# An antibody Fv against LpoB, substitution by substitution

Our target is the penicillin-binding protein activator LpoB from Desulfonatronovibrio.

Target sequence: MKKYFAPLLFIACLFLASCGYNFAGSSPINMPEDKRHLFISQLINPTQEAWLEPYLRSNVRDEFTRRGQVNWVNQDQADALMQIEVIQFRTSDSQTGARDRTVRSTVTLNMEVKIVSASTGEVIWSSGSVSGRSSYFLQTEDRSMPGAYGPEHRKAAQDAADQAITRIADRLGDGF

Starting Fv, numbered sequentially along each chain: VH: EVQLVESGGGLIQPGGSLRLSCAASGLTLKGNIMSWVRQAPGKGLEWVSVLRPSGSTFYAGSVKGRFTISRDNSKNTLYLQMNSLRAEDTAVYYCARNSHDIPFDVWGQGTTVTVSS VL: DIQMTQSPSSLSASVGDRVTITCRASQSDDDGLNWYQQKPGKAPKLLIYAASTLQSGVPSRFSGSGSGTDFTLTISSLQPEDFATYYCQQLDFDFQATFGPGTKVDIK

Predicted structure:
């Protein structure tokens, strides 16, 4: 009697472990069956960072594809349309100390994704406003003009965007 | 030069309605976050509503359900429709712009709304 | 609900004085805090955003500092044109704003 209960308990633990290993960042997108054919119909980018639009289109598509339950199709075949809005894109600097010439530069990206029914035009889901944030360091003399940014800035902006995308995908995984 | 000009204020009885306008020049409303902020006589600033470029809107609890923010892109004009007005809505109403990185960097001169019997 | 307090509610100072105004928010926000100047009968004017970034055209005698819930606006050498009311303000990610109650600065 004891020997047979141990194998059954072990099999049940394996079964539970398999079900329990899909947590944050790896969770599937939880799309309704009739809304799994997507098209990005709009991306609002009020910033002067023209690179940001193709970056977001690509990385949102890739993240949602990786999560599953999504097929990217032409607009005329879509069950649902995705709208992406960049709300805020800000860089702020702070010195690390009064005598330290090192500046910490922080990029904040705030964005929202909405999913709209292709047939009704109604918003059926929204991530709400989601932020991503990344920092890098430079010397005070390296920033001689406002708005003059180097490759470290774009890297931080991409990292901020990736964080926001991950959080948005997580929120959709929590349930429609 | 960037400029915001409010209009449509006046004297109204409680329960009445008014529509405020904010005409923009030197900027396109479509691409900007636009807000209404009010100031009662002798009081501080109170945020009223915001409209994002996407069309998403948010309202202060004191006005939610009574006020509606909107814009007409062809006229480059922001609106605040105010219904079921109350005495506590008496204020100077400002429109203001947020860019994606600089908050409330452009303000209008304001228009006065007085709600009394 | 975010509540903001400012201290002092009013002050009087002489030209050339160093003036310090404090702001406390009930909730922390890493985006920092914004400061506005309003003269009687005029619209507010942005002075400082992101806690310490000086807006274009604002004199260098104005500075901001602080983080978390506690923030300070400093006028290093008060000038006659600095007679005004000063407001702190915090934004959430939906751009819903909360203003402080204001600090009135009178010039002796």
């Amino acid at each position: 009697m004891k020997k047979y209960f141990a194998p059954l308990l072990f099999i049940a633990c394996l079964f539970l472990a398999s079900c329990g290993y899909n947590f944050a960042g790896s969770s599937p997108i939880n799309m309704p069956e009739d809304k799994r054919h997507l098209f990005i119909s709009q991306l609002i980018n009020p910033t002067q960072e023209a690179w940001l639009e193709p970056y977001l289109r690509s990385n949102v598509r890739d993240e949602f594809t990786r999560r599953g339950q999504v097929n990217w199709v032409n607009q005329d075949q879509a069950d649902a349309l995705m709208q992406i809005e960049v709300i805020q894109f800000r860089t702020s600097d702070s010195q690390t100390g009064a005598r330290d010439r090192t500046v910490r530069s922080t990029v904040t990206l705030n964005m929202e994704v909405k999913i709209v029914s292709a047939s009704t035009g109604e918003v059926i889901w929204s991530s709400g406003s989601v932020s991503g944030r990344s920092s890098y360091f430079l010397q005070t003399e390296d920033r001689s003009m406002p708005g003059a940014y180097g490759p470290e800035h774009r890297k931080a902006a991409q990292d901020a965007a990736d964080q926001a995308i991950t959080r948005i995908a997580d929120r959709l995984g929590d349930g429609f | 030069e960037v400029q915001l000009v409010e209009s449509g204020g006046g004297l109204i009885q409680p329960g009445g309605s008014l529509r405020l306008s904010c005409a923009a020049s030197g900027l396109t409303l479509k691409g900007n976050i636009m807000s209404w902020v009010r100031q009662a006589p002798g009081k501080g600033l109170e945020w009223v509503s915001v409209l994002r470029p996407s069309g998403s809107t948010f309202y202060a609890g004191s006005v939610k359900g009574r006020f509606t923010i909107s814009r007409d892109n062809s006229k480059n004009t922001l609106y605040l429709q105010m219904n079921s007005l109350r005495a506590e809505d008496t204020a100077v109403y400002y429109c203001a712009r947020n860019s994606h990185d600089i908050p409330f960097d452009v303000w209008g001169q304001g228009t006065t709304v007085t709600v009394s019997s | 609900d975010i509540q903001m307090t400012q201290s002092p509610s009013s002050l009087s100072a002489s030209v050339g004085d160093r003036v310090t105004i404090t702001c406390r928010a009930s909730q922390s926000d890493d985006d920092g805090l914004n400061w506005y100047q309003q003269k009687p009968g005029k619209a507010p004017k942005l002075l400082i955003y992101a806690a310490s970034t000086l807006q274009s055209g604002v004199p260098s005698r104005f500075s901001g500092s602080g983080s978390g819930t506690d923030f300070t606006l400093t006028i290093s050498s008060l000038q006659p044109e600095d007679f005004a009311t000063y407001y702190c303000q915090q934004l959430d990610f939906d751009f819903q704003a909360t203003f402080g109650p204001g600090t009135k600065v009178d010039i002796k």

Every structure and binding outcome we discuss comes from computation, and none has been measured.

## The CDR3 loops and CDR-H2

We begin with VH I102V: probably a neutral change, says the prediction. Neither isoleucine nor the smaller valine holds a steady contact with the target from this CDR-H3 position, so we keep the starting design.

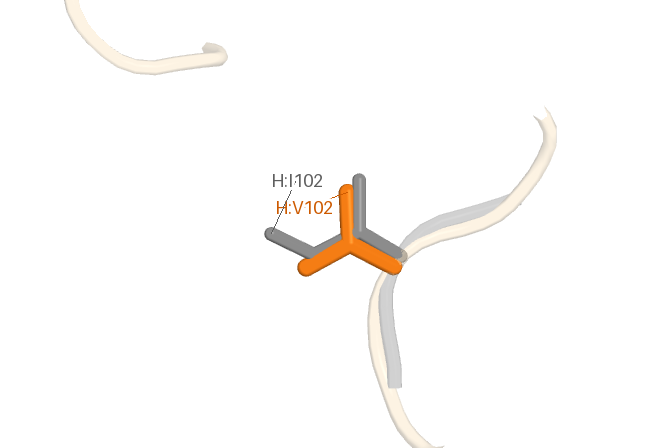
VH I102V has no target residue near enough to draw; close-ups show the old side chain in gray, the new in orange and target residues in blue. Here and below, any dashes link polar atoms that lie close in one sampled model; the discussion ignores those that don't recur across predictions.

The mutant combining VH S56T with VL F93P/D94S shows better predicted binding. In CDR-H2, threonine keeps serine's hydrogen bond to target Lys114. In CDR-L3, proline keeps a backbone hydrogen bond to target Ser129 but gives up phenylalanine's contacts with Asn110 and Ser131, while VL position 94 only grazes Ser129 either way. These contacts don't explain the gain, and we can't credit any one substitution. All three go forward.

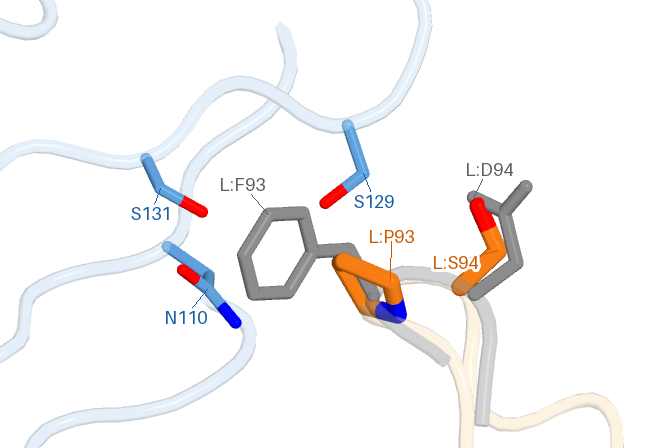
VL F93P/D94S, with target Asn110, Ser129 and Ser131.

Against the target, the VH P53I form is predicted to outperform the best design so far. In CDR-H2, proline only skims target Ile44 and Glu85, whereas isoleucine settles against Ile44 and Pro46. Covering that nonpolar patch plausibly supplies the gain, and we keep the isoleucine.

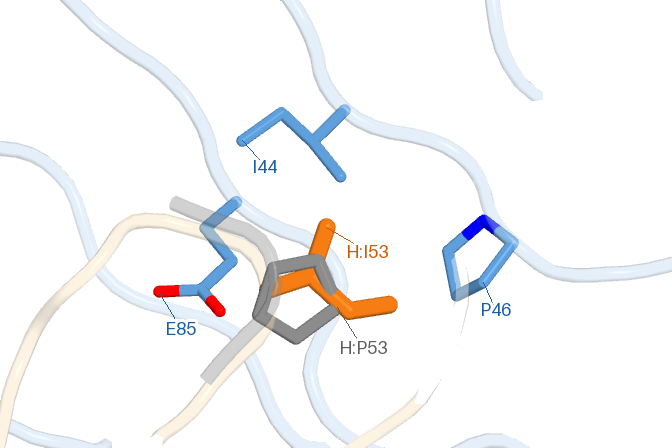
VH P53I, with target Ile44, Pro46 and Glu85.

Next, VH H100D: by computation, probably a far worse binder. This CDR-H3 histidine lies against target Pro46 and Thr47, and hydrogen-bonds to the backbone of Phe89 through both its own backbone and its side chain. The mutant can't be placed reliably, perhaps because a short carboxylate cannot stand in for the ring. Histidine stays.

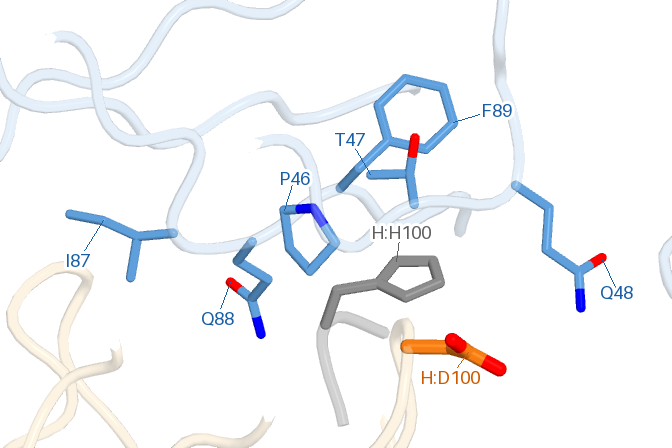
VH H100D laid onto the earlier pose, with target Pro46, Thr47, Gln48 and Phe89.

The VL P93I mutant shows essentially unchanged binding in the model. Isoleucine trades proline's backbone hydrogen bond to target Ser129 for packing against Asn110, Ser129 and Val130, and VL Asp31 loses its backbone hydrogen bond to target Arg90. The gains and losses may cancel. We stay with proline.

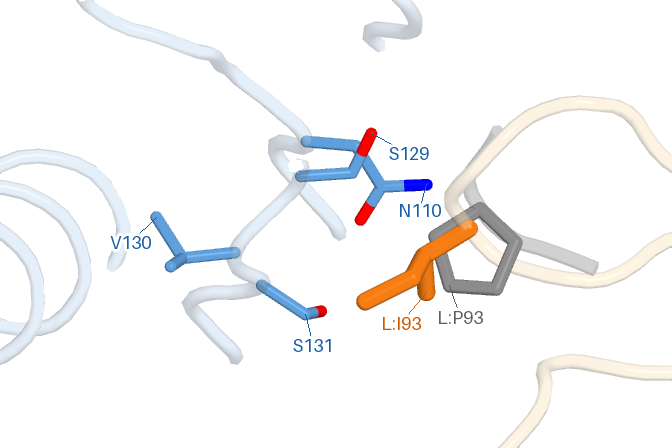
VL P93I, with target Asn110, Ser129, Val130 and Ser131.

## Around the target's charged residues

With VH D101E and VL D31E/S94W together, the Fv is predicted to perform far worse than the best design so far. Beforehand, VH Asp101 rests against target Arg90, VL Asp31 in CDR-L1 forms salt bridges with target Arg90 and Arg133, and VL Ser94 brushes target Ser129. Afterwards we have no trustworthy complex. Tryptophan's bulk could be the trouble, but this mutant can't separate the causes, and we keep none of it.

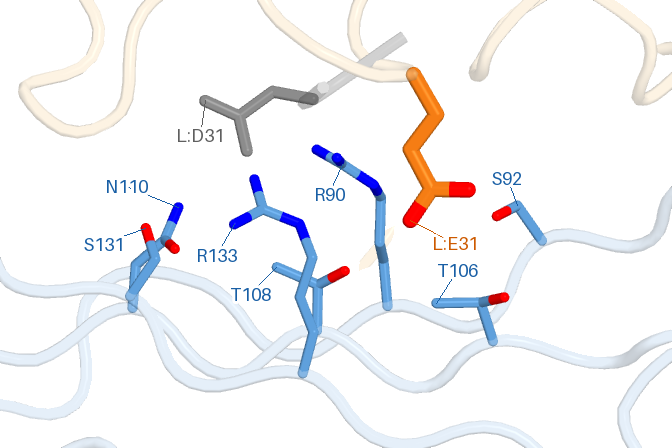
VL D31E laid onto the earlier pose, with target Arg90, Asn110, Arg133 and their neighbours.

Now VH S54D: we expect a far worse binder. This CDR-H2 serine sits against target Glu85, hydrogen-bonding to it through backbone and side chain. With aspartate, no convincing bound arrangement emerges. The site probably depends on that small hydroxyl donor, and a carboxylate beside glutamate may add repulsion. We retain serine.

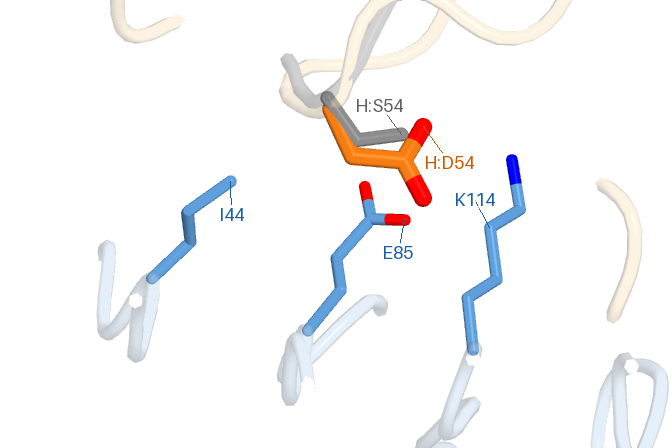
VH S54D laid onto the earlier pose, with target Ile44, Glu85 and Lys114.

The VL S94I mutant shows poorer predicted binding. Both residues make only glancing contact with target Ser129, so the contacts leave the loss unexplained. A larger nonpolar group may be unhelpful where it has little to bury against. Serine remains.

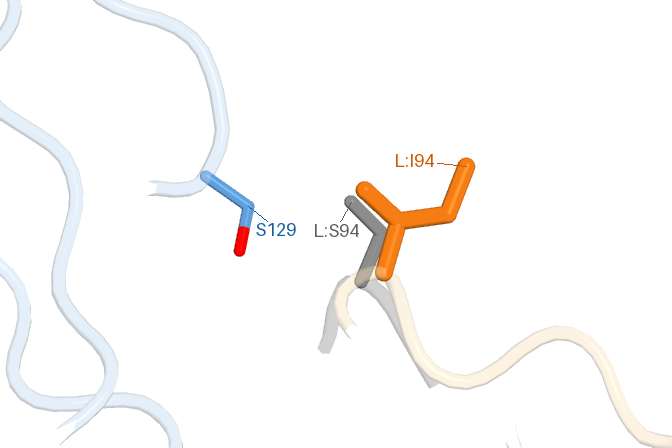
VL S94I, with target Ser129.

On its own, the VL D31E form is computed to perform on a par with the best design so far. Glutamate keeps the backbone hydrogen bond to target Arg90 and the salt bridge with Arg133, but loses the packing and salt bridge with Arg90. VL Asp30 gains a backbone hydrogen bond to target Arg133, which may compensate. So this substitution alone doesn't account for the earlier triple mutant's loss. We keep aspartate.

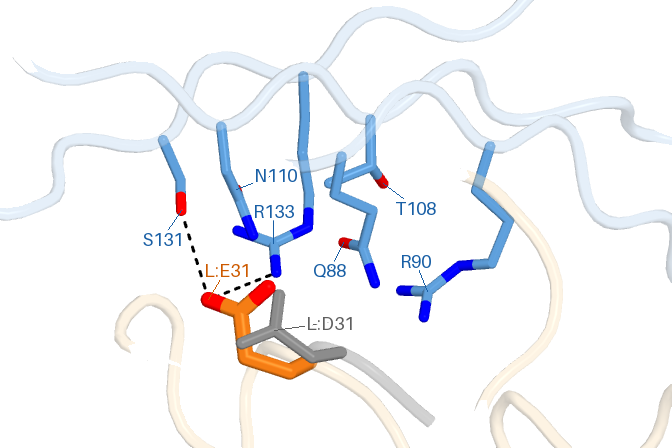
VL D31E, with target Gln88, Arg90, Arg133 and their neighbours.

Take VH R52F with VL P93G/F95A: probably a far worse binder, according to the model. VH Arg52 in CDR-H2 lies against target Glu85 and Ile87 and forms salt bridges with Glu85 and Glu112. VL Pro93 has its backbone hydrogen bond to target Ser129, and VL Phe95 covers target Ile87 and Gln88. The mutant has no dependable placement. Lost charge, a looser loop and lost nonpolar surface could each contribute, and we discard all three substitutions.

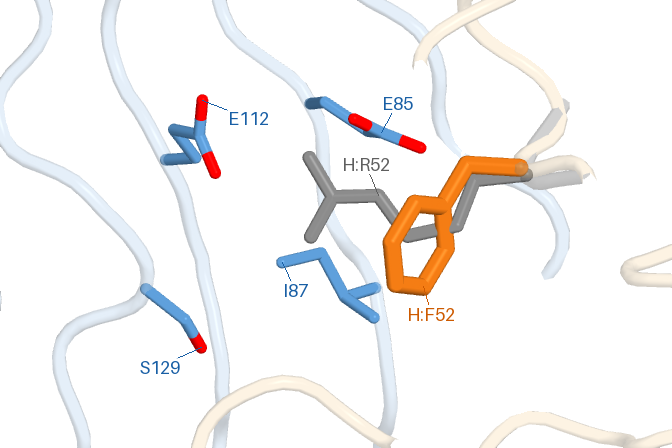
VH R52F laid onto the earlier pose, with target Glu85, Ile87, Glu112 and Ser129.

The VL D30Q mutant shows about the same predicted binding. Aspartate and glutamine alike scarcely reach target Arg133, which suggests that this CDR-L1 charge contributes little in the current design. Aspartate stays.

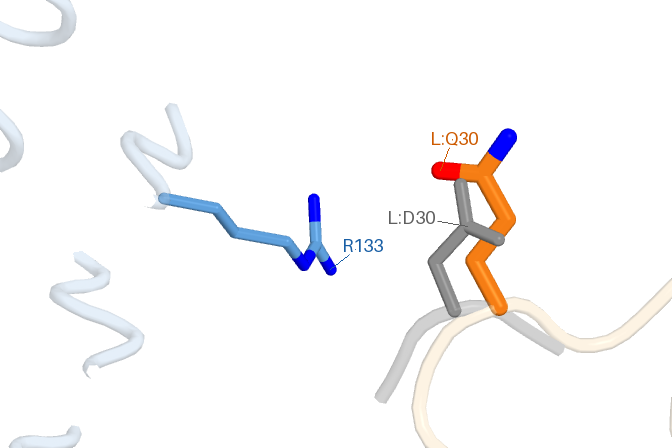
VL D30Q, with target Arg133.

Against the target, the VH S54R form is expected to do far worse than the best design so far. Serine's close hydrogen bonding with target Glu85 gives way to an uncertain complex. You might think arginine would suit a glutamate, but both charges now fare badly here, pointing to size and hydrogen-bond geometry as the likely requirements. We keep serine.

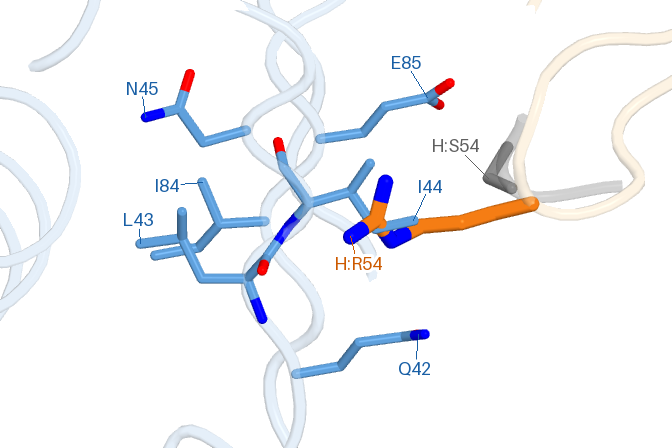
VH S54R laid onto the earlier pose, with target Ile44, Asn45, Glu85 and their neighbours.

Then VH R52I/S54Y with VL P93D: a far worse binder, by prediction. This removes the arginine that pairs with target Glu85 and Glu112, puts a large ring where serine meets Glu85, and introduces a charge near target Ser129. We can't trust any new contacts or apportion the loss, although the single mutants make VH position 54 a suspect. Nothing carries forward.

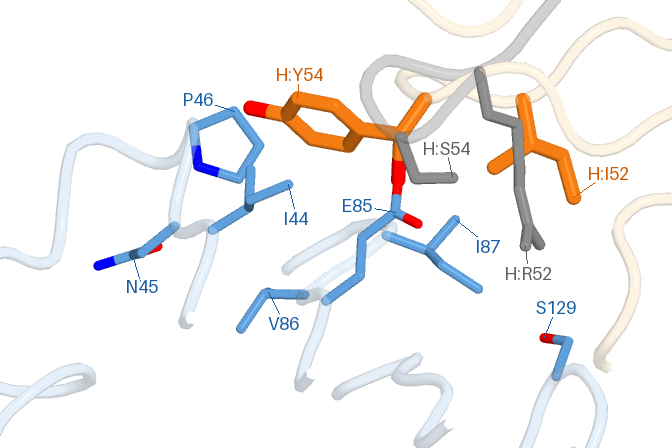
VH R52I/S54Y, with target Ile44, Pro46, Glu85, Ile87 and Ser129.

## Along the target strand from Glu85 to Arg90

The VH D101Q mutant shows roughly unchanged computed binding. Aspartate rests against target Arg90, while glutamine only brushes Phe89 and Arg90, and VL Asp31 loses its salt bridge to that arginine. Those contacts seem to have some slack. We carry on with aspartate.

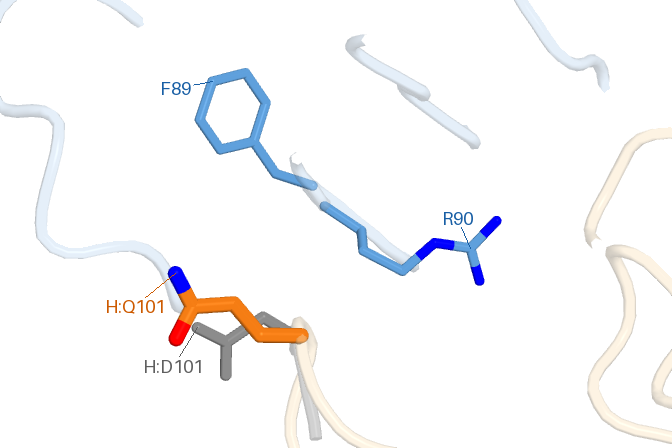
VH D101Q, with target Phe89 and Arg90.

The VH H100L form is predicted to perform far worse than the best design so far. Leucine still lies against target Pro46 and Thr47, but the hydrogen bonds to Phe89 give way to a backbone bond to Gln88, and VH Ile53 loses its packing against target Ile44. Nonpolar contact alone apparently isn't enough, so we keep histidine, which can both pack and hydrogen-bond through its ring.

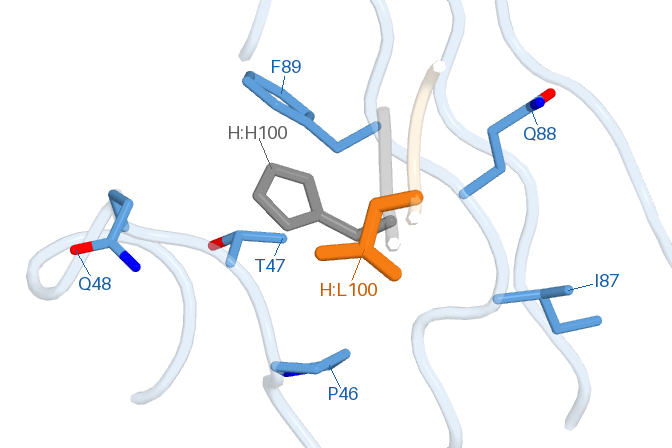
VH H100L, with target Pro46, Thr47, Gln88 and Phe89.

Now VL F95M: probably a better binder, the computation says. In CDR-L3, methionine keeps phenylalanine's packing against target Ile87 and lets go of Gln88. Elsewhere, VL Asp30 gains a backbone hydrogen bond to target Arg133, while VL Pro93 loses its bond to target Ser129. A flexible side chain may let VL seat more comfortably, though the contacts don't settle this. We adopt methionine.

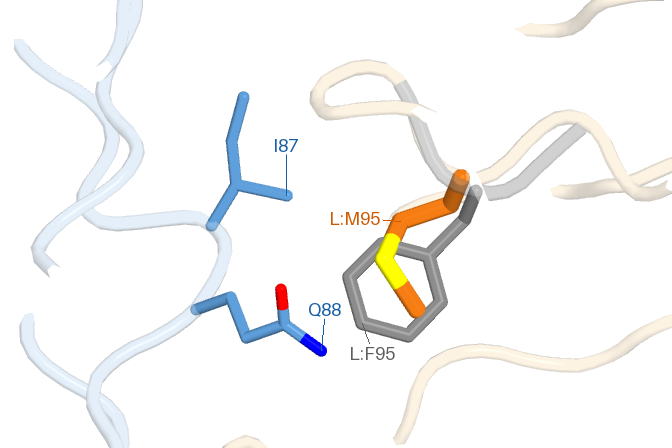
VL F95M, with target Ile87 and Gln88.

The mutant joining VH I53M/S54N to VL D31T shows far poorer predicted binding. It changes the residues that cover target Ile44 and Pro46, hydrogen-bond to Glu85, and pair with Arg90 and Arg133, and it yields no reliable complex. Losing VH Ser54 may matter again, but we can't isolate it. We set this mutant aside.

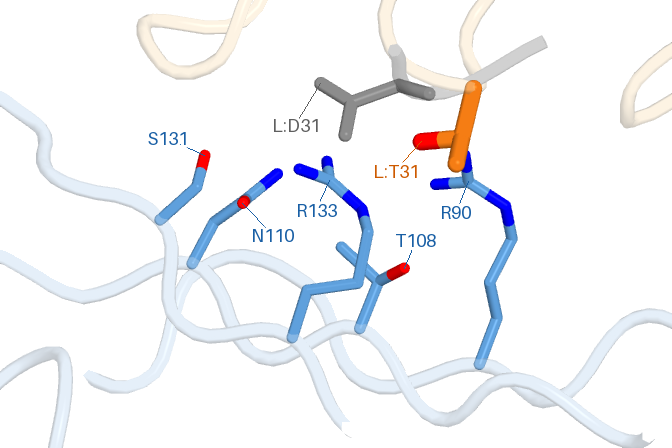
VL D31T laid onto the earlier pose, with target Arg90, Thr108, Asn110, Ser131 and Arg133.

## The interface as a whole

Our overall best design carries VH P53I/S56T and VL F93P/D94S/F95M. It is predicted to bind far better than the start, with a confidently modelled interface.

Final sequence: VH: EVQLVESGGGLIQPGGSLRLSCAASGLTLKGNIMSWVRQAPGKGLEWVSVLRISGTTFYAGSVKGRFTISRDNSKNTLYLQMNSLRAEDTAVYYCARNSHDIPFDVWGQGTTVTVSS VL: DIQMTQSPSSLSASVGDRVTITCRASQSDDDGLNWYQQKPGKAPKLLIYAASTLQSGVPSRFSGSGSGTDFTLTISSLQPEDFATYYCQQLDPSMQATFGPGTKVDIK

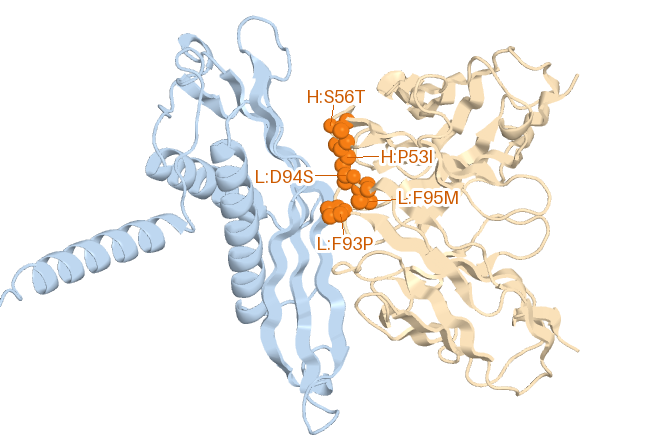
The final complex, with the target pale blue, the binder pale orange and side chains that differ from the start as orange spheres.

So what does this target want? The predictions favor a small hydroxyl at VH Ser54 for target Glu85, a hydrogen-bonding ring at VH His100 for target Pro46, Thr47 and Phe89, and nonpolar side chains at VH Ile53 for target Ile44 and Pro46 and at VL Met95 for target Ile87.

Around these, the favored design pairs VH Arg52 with target Glu85 and Glu112, though that arginine is never changed alone, and VH Thr56 with target Lys114. Either acidic residue serves at VL position 31, facing target Arg90 and Arg133. VH positions 101 and 102 and VL positions 30 and 93 allow some latitude.

The predictions argue against charge or bulk at VH position 54, aspartate or leucine at VH position 100, and a large nonpolar side chain at VL position 94.